# Reshaping a minibinder against an aminoglycoside phosphotransferase

Target, an aminoglycoside phosphotransferase from Bacillales: MNEQELIDNIVKGIDTLHGSSRISKINKGYSNDQKFLVEKNGQLYLLKCFALDELAAKQAEYEVLQRMQLYDVNCSKPIEMSTLPNTEMGYMLLTYIDGDEATEAIPAYSAEVQYTIGLEAGQELAKMHKWHAPASVLSWHDRKLAKHKSYIEQYMASGARMKNDAKILSFIEQNLYLMKDRPNVFQHDDFHVGNLIVNEGKLAGVIDFNRWDWGDPVHEFLKAGMFSSEISIPFTIGTIKGYHGDREPDEKFWTLYSLYLAMTIISSIVWILKVRPVELPIMVEKLERVLEDHHYFDSIVPRWYLEVQEYETGSL

Starting binder, 68 residues: MLTLSEFKRLRRELNSAVTSEEYLDVFDDFFEEFGSFELDFEGEDEEEVEEAKEFFDKFLDKAWWDLF

Predicted complex (target, then binder):
């Protein structure tokens, strides 16, 4: 179905959008969804259209957004979801979050503003993590350990080895026990600058709840440490502190963070060998930079967290 | 190698995954079945081939992010 045919079906088929003044396509993002900005009665909406073979995943996303309202999370608000008449598509109608993506917008602000936006983001993440997994979901310890054991076996059988990987493997083995009895909570699972909207130096909201899972709250900080810190160290530190009530994370937080990072170094090698083996040297180079931030886990706290903190305390 | 038919099955199973772990499990299961993600689309309709390659590239980028 071409774009104009889809727009025509939207106008005819979605009663809630009758009398809309404007519908325009949004061509941004990695999703297979077709996204539209819709204006009706001075209000802005996000309409996502999707193929019906995605219905189960889209229903789960919609229910996640409903749950986020219960926890007062600043994100897209779900309005309705249904099938689009006379098509093989479904749709999801959400409120629109007006502003700029934080990846592009944050570097233009002062370090203090970047840190403050980070505090707000961390506070939102803390709200999300109040949602505990149902009892039917296997514990984080059992799920993560089983996956790690599988990746270790594949890593050891591969022809690829990281430099000094005995140190990495020893660090993992010494700390596996820390996963026991960890909480198993909702994970946005894509929580980083690319999925935050900012407006006039403030967090406007969180987007893209389509890749969620259950897990240890600490595990959610890997993307912040790996990717958001490359865009803004002040924002990333703010996110960590905002999550903890503007307090320093304890030693257990950093040990678990480093444990999951070490596990991900192993799984990344296994992954690249499966899907793009010619890119192994590029992956190794990236992972070596990550290891240097931790001095091969001689430090459980990454270098970027320790080096720049003047904006959070000011001159004392 | 994956034929276009096998790739279409992969796409359908990926599109039905709900959690990030389920997404990665689909990929791991296909790797166990086929031994590689190299594509063999010779002789297929060029428009379908181009669409399939575009989806595959997007999927790989997303799935690596799920490791973190």

The binder's third helix lay along the target's Phe227, Trp271 and Val275, while its second helix faced the target's Arg143, Lys147 and Lys274. Nearby ran target loops carrying Asp189, Asp190 and Arg211.

All structures and outcomes here were computed, by predicting each complex and assessing its interface, rather than measured. Each variant was compared with the parent sequence, meaning the best design up to that point. Residues belong to the binder unless marked as the target's.

## The second and third helices

The first variant put tyrosine in place of Leu24, glutamate in place of Phe27 and phenylalanine in place of Ala63. It ranked lower. Tyr24 settled against target Lys147, which lost its salt bridge to Asp25, and Phe63 reached target Val275. The added packing may not have repaid the lost charge pair.

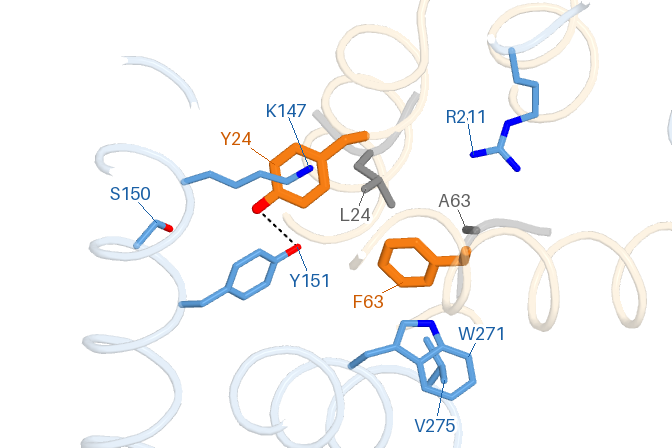
Tyrosine at 24 and phenylalanine at 63 with target Lys147, Trp271 and Val275; old side chains are gray, new ones orange and target residues blue. These views use one predicted model apiece and draw its polar contacts as dashes; the text follows the consensus of the predictions, so the two can differ.

With lysine in place of Glu54 and arginine in place of Trp65, the design ranked far higher and became the parent sequence. Arg65 kept tryptophan's contact with target Phe227 and backbone hydrogen bond to target Lys223, and added a salt bridge to target Asp190. Arginine's long stem and charged tip plausibly suited this mixed surface, though Lys54 may have contributed even without a stable contact.

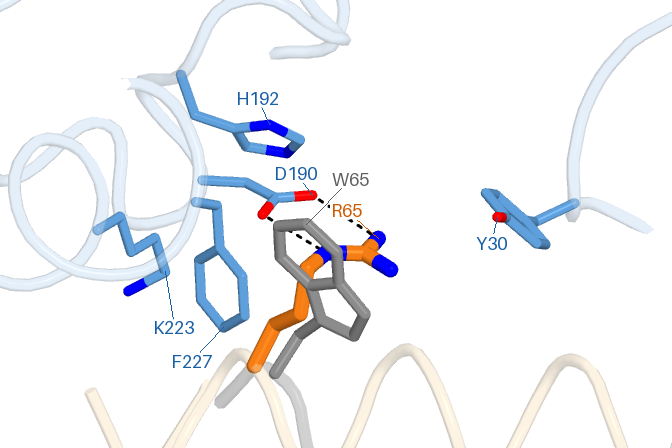
Arginine in place of Trp65, with target Asp190, Lys223 and Phe227.

Histidine in place of Glu21, valine in place of Asp28 and lysine in place of Arg65 ranked far lower. These positions lost their salt bridges to target Arg143, Lys274 and Asp190, respectively. Although still positive, the shorter lysine did not reproduce arginine's pairing.

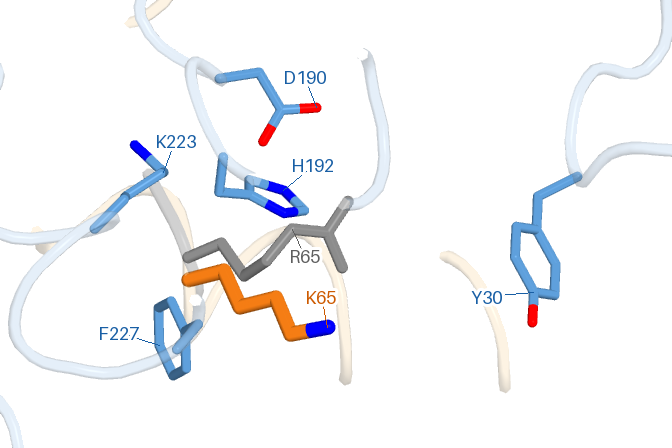
Lysine in place of Arg65, with target Asp190 and Phe227.

## The C-terminus and its neighbours

Next came tyrosine in place of Glu21, methionine in place of Leu24 and threonine in place of Phe68, which ranked far lower. Met24 reached target Trp271, but Tyr21 gave up the salt bridge to target Arg143. Thr68 still met target Met226 and Phe227, though with much less nonpolar surface to offer. Either sacrifice could have mattered.

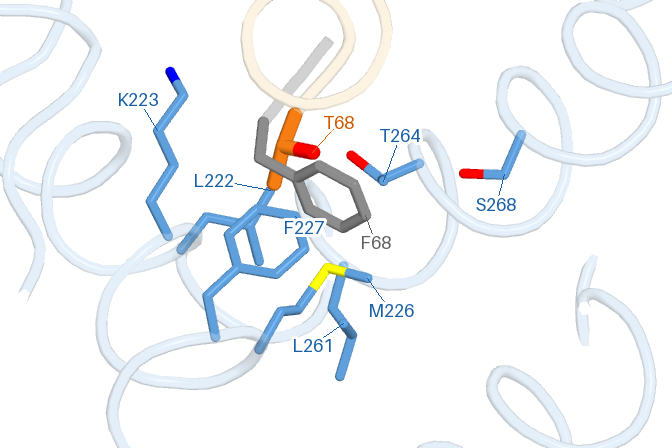
Threonine in place of Phe68, with target Met226, Phe227 and Thr264.

A variant with methionine in place of Ala17, glutamine in place of Phe27 and methionine in place of Ala63 ranked far lower. Met17 only grazed the target, Gln27 made no lasting contact, and Met63 rested on target Trp271 as alanine had. Asn15 stopped packing against target Glu54, but the contacts did not explain so large a drop.

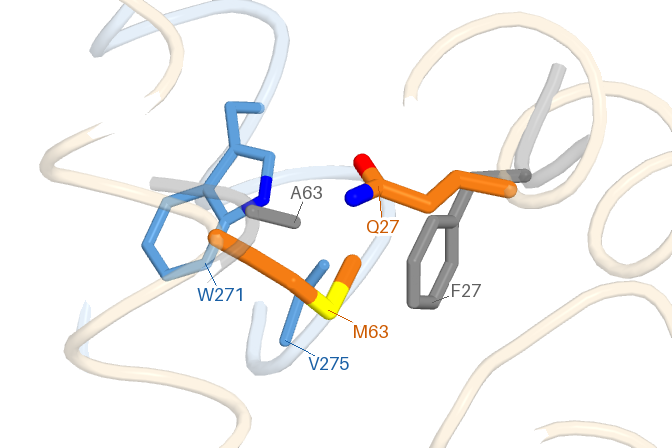
Methionine at 63 and glutamine at 27, with target Trp271 and Val275.

Phenylalanine in place of Leu24, glutamine in place of Arg65 and leucine in place of Phe68 sent the ranking far lower. Neutral Gln65 traded the salt bridge with target Asp190 for a hydrogen bond to target Tyr30, and Leu68 no longer reached target Leu222 or Thr264. Phe24's new contact with target Trp271 apparently could not compensate.

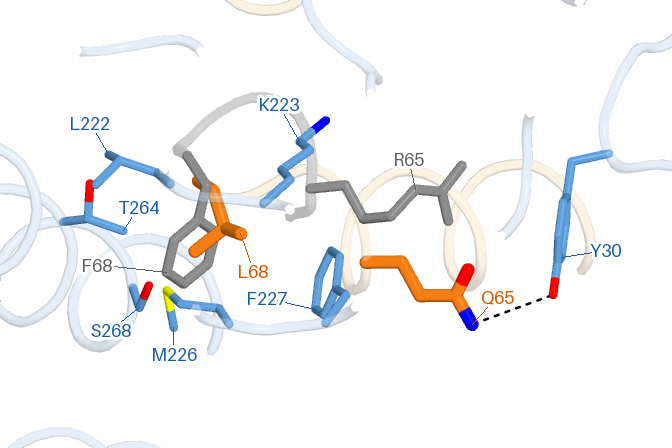
Leucine at 68 and glutamine at 65, with target Tyr30, Leu222 and Phe227.

## The target's loops and flanking helices

Leucine in place of Asn15 and asparagine in place of Asp57 left the ranking about level, so the parent sequence stayed. Leu15 lost the hydrogen bonds to target Asn32 and Glu54, and Asn57 held target Arg276 by a hydrogen bond instead of a salt bridge. The old interactions were perhaps dispensable, or offset by Val18's new backbone bond to target Trp212.

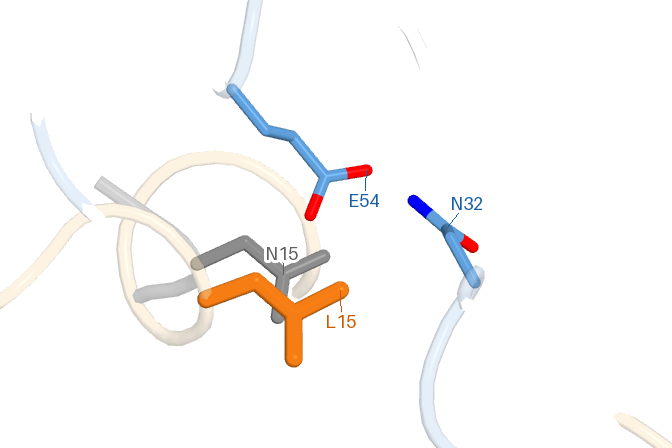
Leucine in place of Asn15, with target Asn32 and Glu54.

Combining threonine in place of Leu24, histidine in place of Arg65 and tyrosine in place of Phe68 gave a lower rank. His65 stayed against target Phe227 without bridging to target Asp190, Tyr68 exchanged target Leu222 for Lys223, and Thr24 merely brushed target Lys147. The missing salt bridge was again a likely cost.

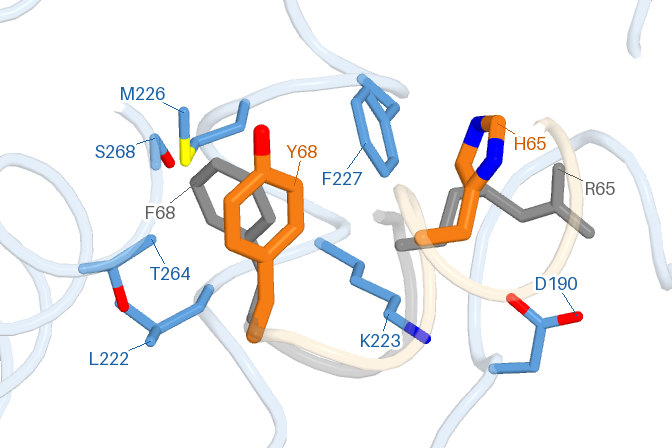
Tyrosine at 68 and histidine at 65, with target Asp190, Lys223 and Phe227.

Aspartate in place of Asn15, asparagine in place of Asp28 and serine in place of Asp61 ranked far lower. Asp15 hydrogen-bonded to target Asn32 but brought a negative charge beside target Glu54. Asn28 reduced the salt bridge with target Lys274 to a hydrogen bond, and Glu21 lost its pairing with target Arg143. Position 61 had no stable contact either way, so poorer charge matching elsewhere seemed the likelier cause.

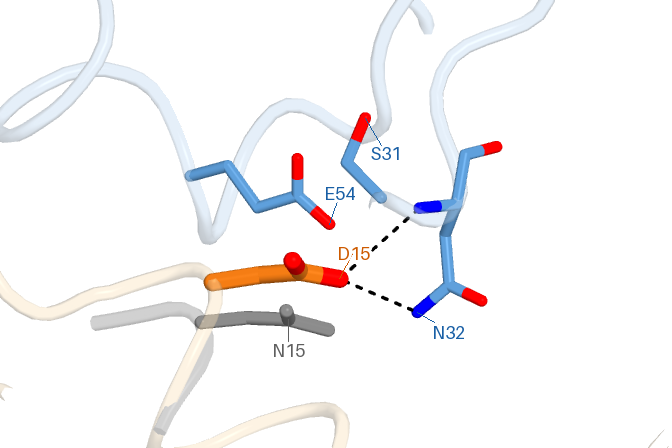
Aspartate in place of Asn15, with target Ser31, Asn32 and Glu54.

With valine in place of Thr19, threonine in place of Ser20 and tryptophan in place of Tyr23, the design ranked far lower. Val19 added contact with target Trp212, Thr20 kept the hydrogen bond to target Asp189, and Trp23 remained against target Arg211. Val18 left target Ala57, but little else in the contacts accounted for the fall.

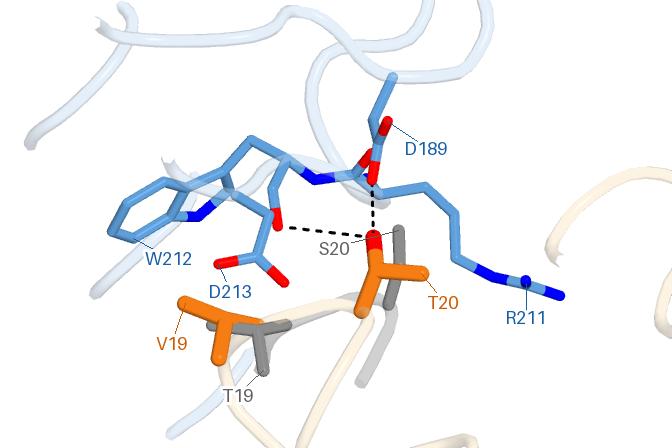
Threonine at 20 and valine at 19, with target Asp189, Trp212 and Asp213.

Another variant carried tyrosine in place of Arg11, proline in place of Leu60 and glutamate in place of Asp66, and ranked lower. Tyr11 and Glu66 kept their predecessors' partners, whereas Pro60 lost target Trp271. Salt bridges from Asp57 to target Arg276 and from Lys62 to target Asp190 also vanished. Proline, which cannot donate a backbone hydrogen bond, may have distorted the helix.

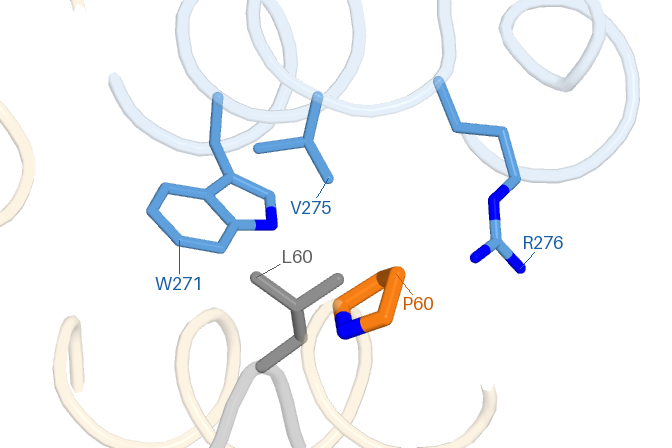
Proline in place of Leu60, with target Trp271, Val275 and Arg276.

Arginine in place of Ser16, alanine in place of Val49 and arginine in place of Lys62 ranked higher, and all three mutations entered the parent sequence. Where serine had only skimmed target Asp53, Arg16 formed a salt bridge. Arg62 preserved lysine's pairing with target Asp190, and position 49 stayed off the interface. The new charge pair was a plausible explanation, but was never tested alone.

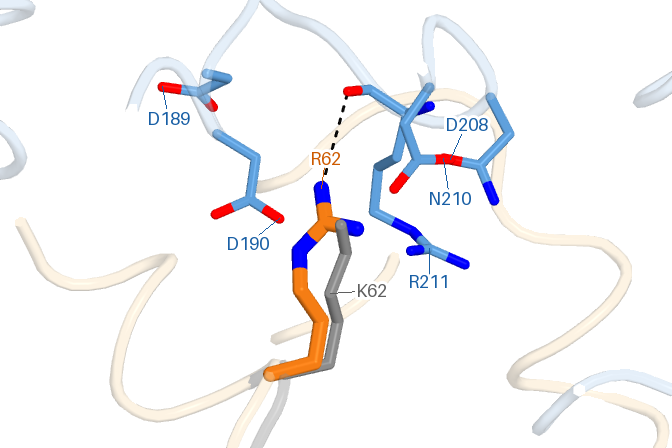
Arginine in place of Lys62, with target Asp190 and Arg211.

## Around the target's Trp271

Glutamate in place of Arg12 together with arginine in place of Leu24 ranked far lower. Both positions made only glancing contacts before and after. Thr19 and Glu21 lost interactions with target Asp213, which suggested an indirect effect, although the cause remained unclear.

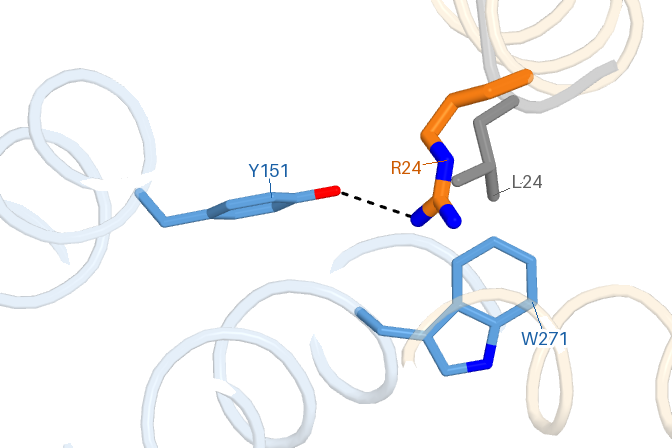
Arginine in place of Leu24, with target Tyr151 and Trp271.

Isoleucine in place of Phe37, with phenylalanine in place of both Leu60 and Ala63, produced a far lower rank. Ile37 stayed on target Val275, which Phe63 now also reached, while Phe60 lost target Trp271. Farther away, Arg16's salt bridge to target Asp53 broke. A bulky ring at 63 may have shifted how the binder sat.

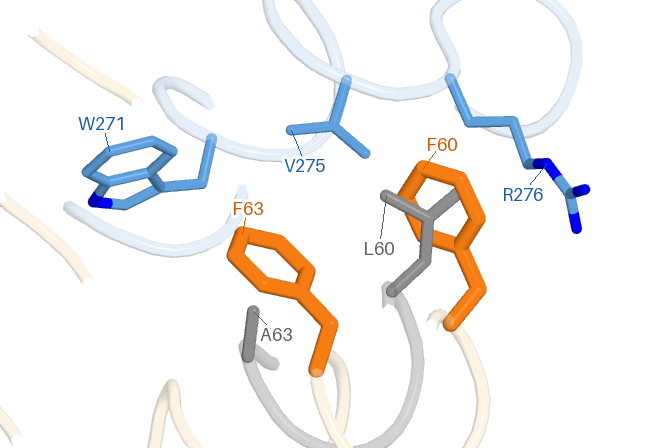
Phenylalanines at 60 and 63, with target Trp271, Val275 and Arg276.

Phenylalanine in place of Leu60 and glycine in place of Ala63 ranked about the same as the parent sequence and were not kept. Phe60 retained leucine's partners and added target Ile272, while Gly63 hardly met target Trp271. A ring at 60 was therefore tolerable, at least beside a very small neighbour.

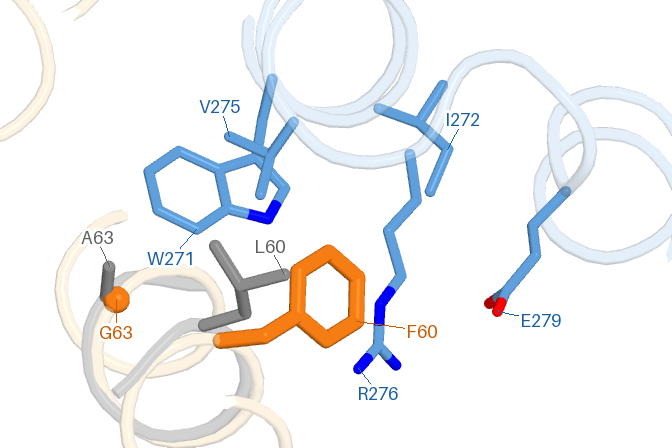
Phenylalanine at 60 and glycine at 63, with target Trp271, Ile272 and Val275.

Glutamine in place of Phe55, glycine in place of Ala63 and phenylalanine in place of Trp64 ranked higher and were carried forward. Phe55 had only grazed target Tyr30, whereas Gln55 lay against it and hydrogen-bonded to its backbone. Phe64 kept tryptophan's nonpolar partners, lost a hydrogen bond to target Ser268 and reached target Lys286. Gly63 largely vacated target Trp271, against which Leu24 now settled. No single mutation could be given the credit.

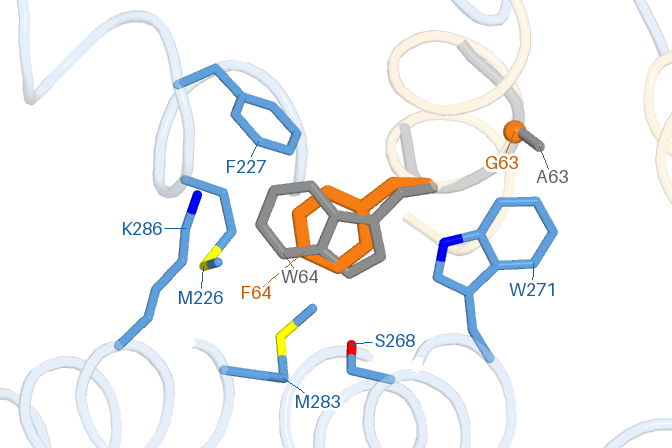
Phenylalanine at 64 and glycine at 63, with target Phe227, Trp271, Met283 and Lys286.

## The whole interface

That variant was the best overall and ranked far higher than the start, with a confidently predicted interface. It carried the new residues Arg16, Ala49, Lys54, Gln55, Arg62, Gly63, Phe64 and Arg65.

Final sequence: MLTLSEFKRLRRELNRAVTSEEYLDVFDDFFEEFGSFELDFEGEDEEEAEEAKKQFDKFLDRGFRDLF

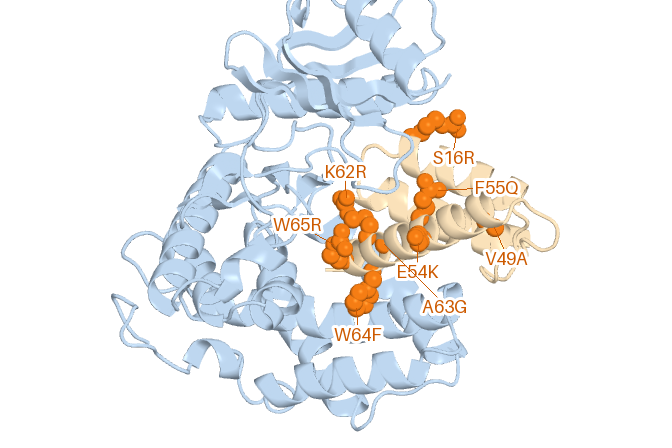
The final complex, with the target pale blue, the binder pale orange and side chains that differ from the start as orange spheres.

Because mutations always came in groups, each preference is an inference. The predictions favored a nonpolar face on the third helix and tail, with Leu60, Phe64, Leu67 and Phe68 covering the surface around target Phe227 and Trp271, and glycine or alanine at 63. Beside that face, they favored arginine at 65 and a positive residue at 62, both paired with target Asp190.

Around the rim, they favored acids at 21, 25 and 28 facing target Arg143, Lys147 and Lys274, arginine at 16 near target Asp53, and glutamine at 55 against target Tyr30. They disfavored variants with bulk at 63, proline at 60, an acid at 15, or replacements for Arg65, Phe68 or the group of Thr19, Ser20 and Tyr23, even when those variants added contacts.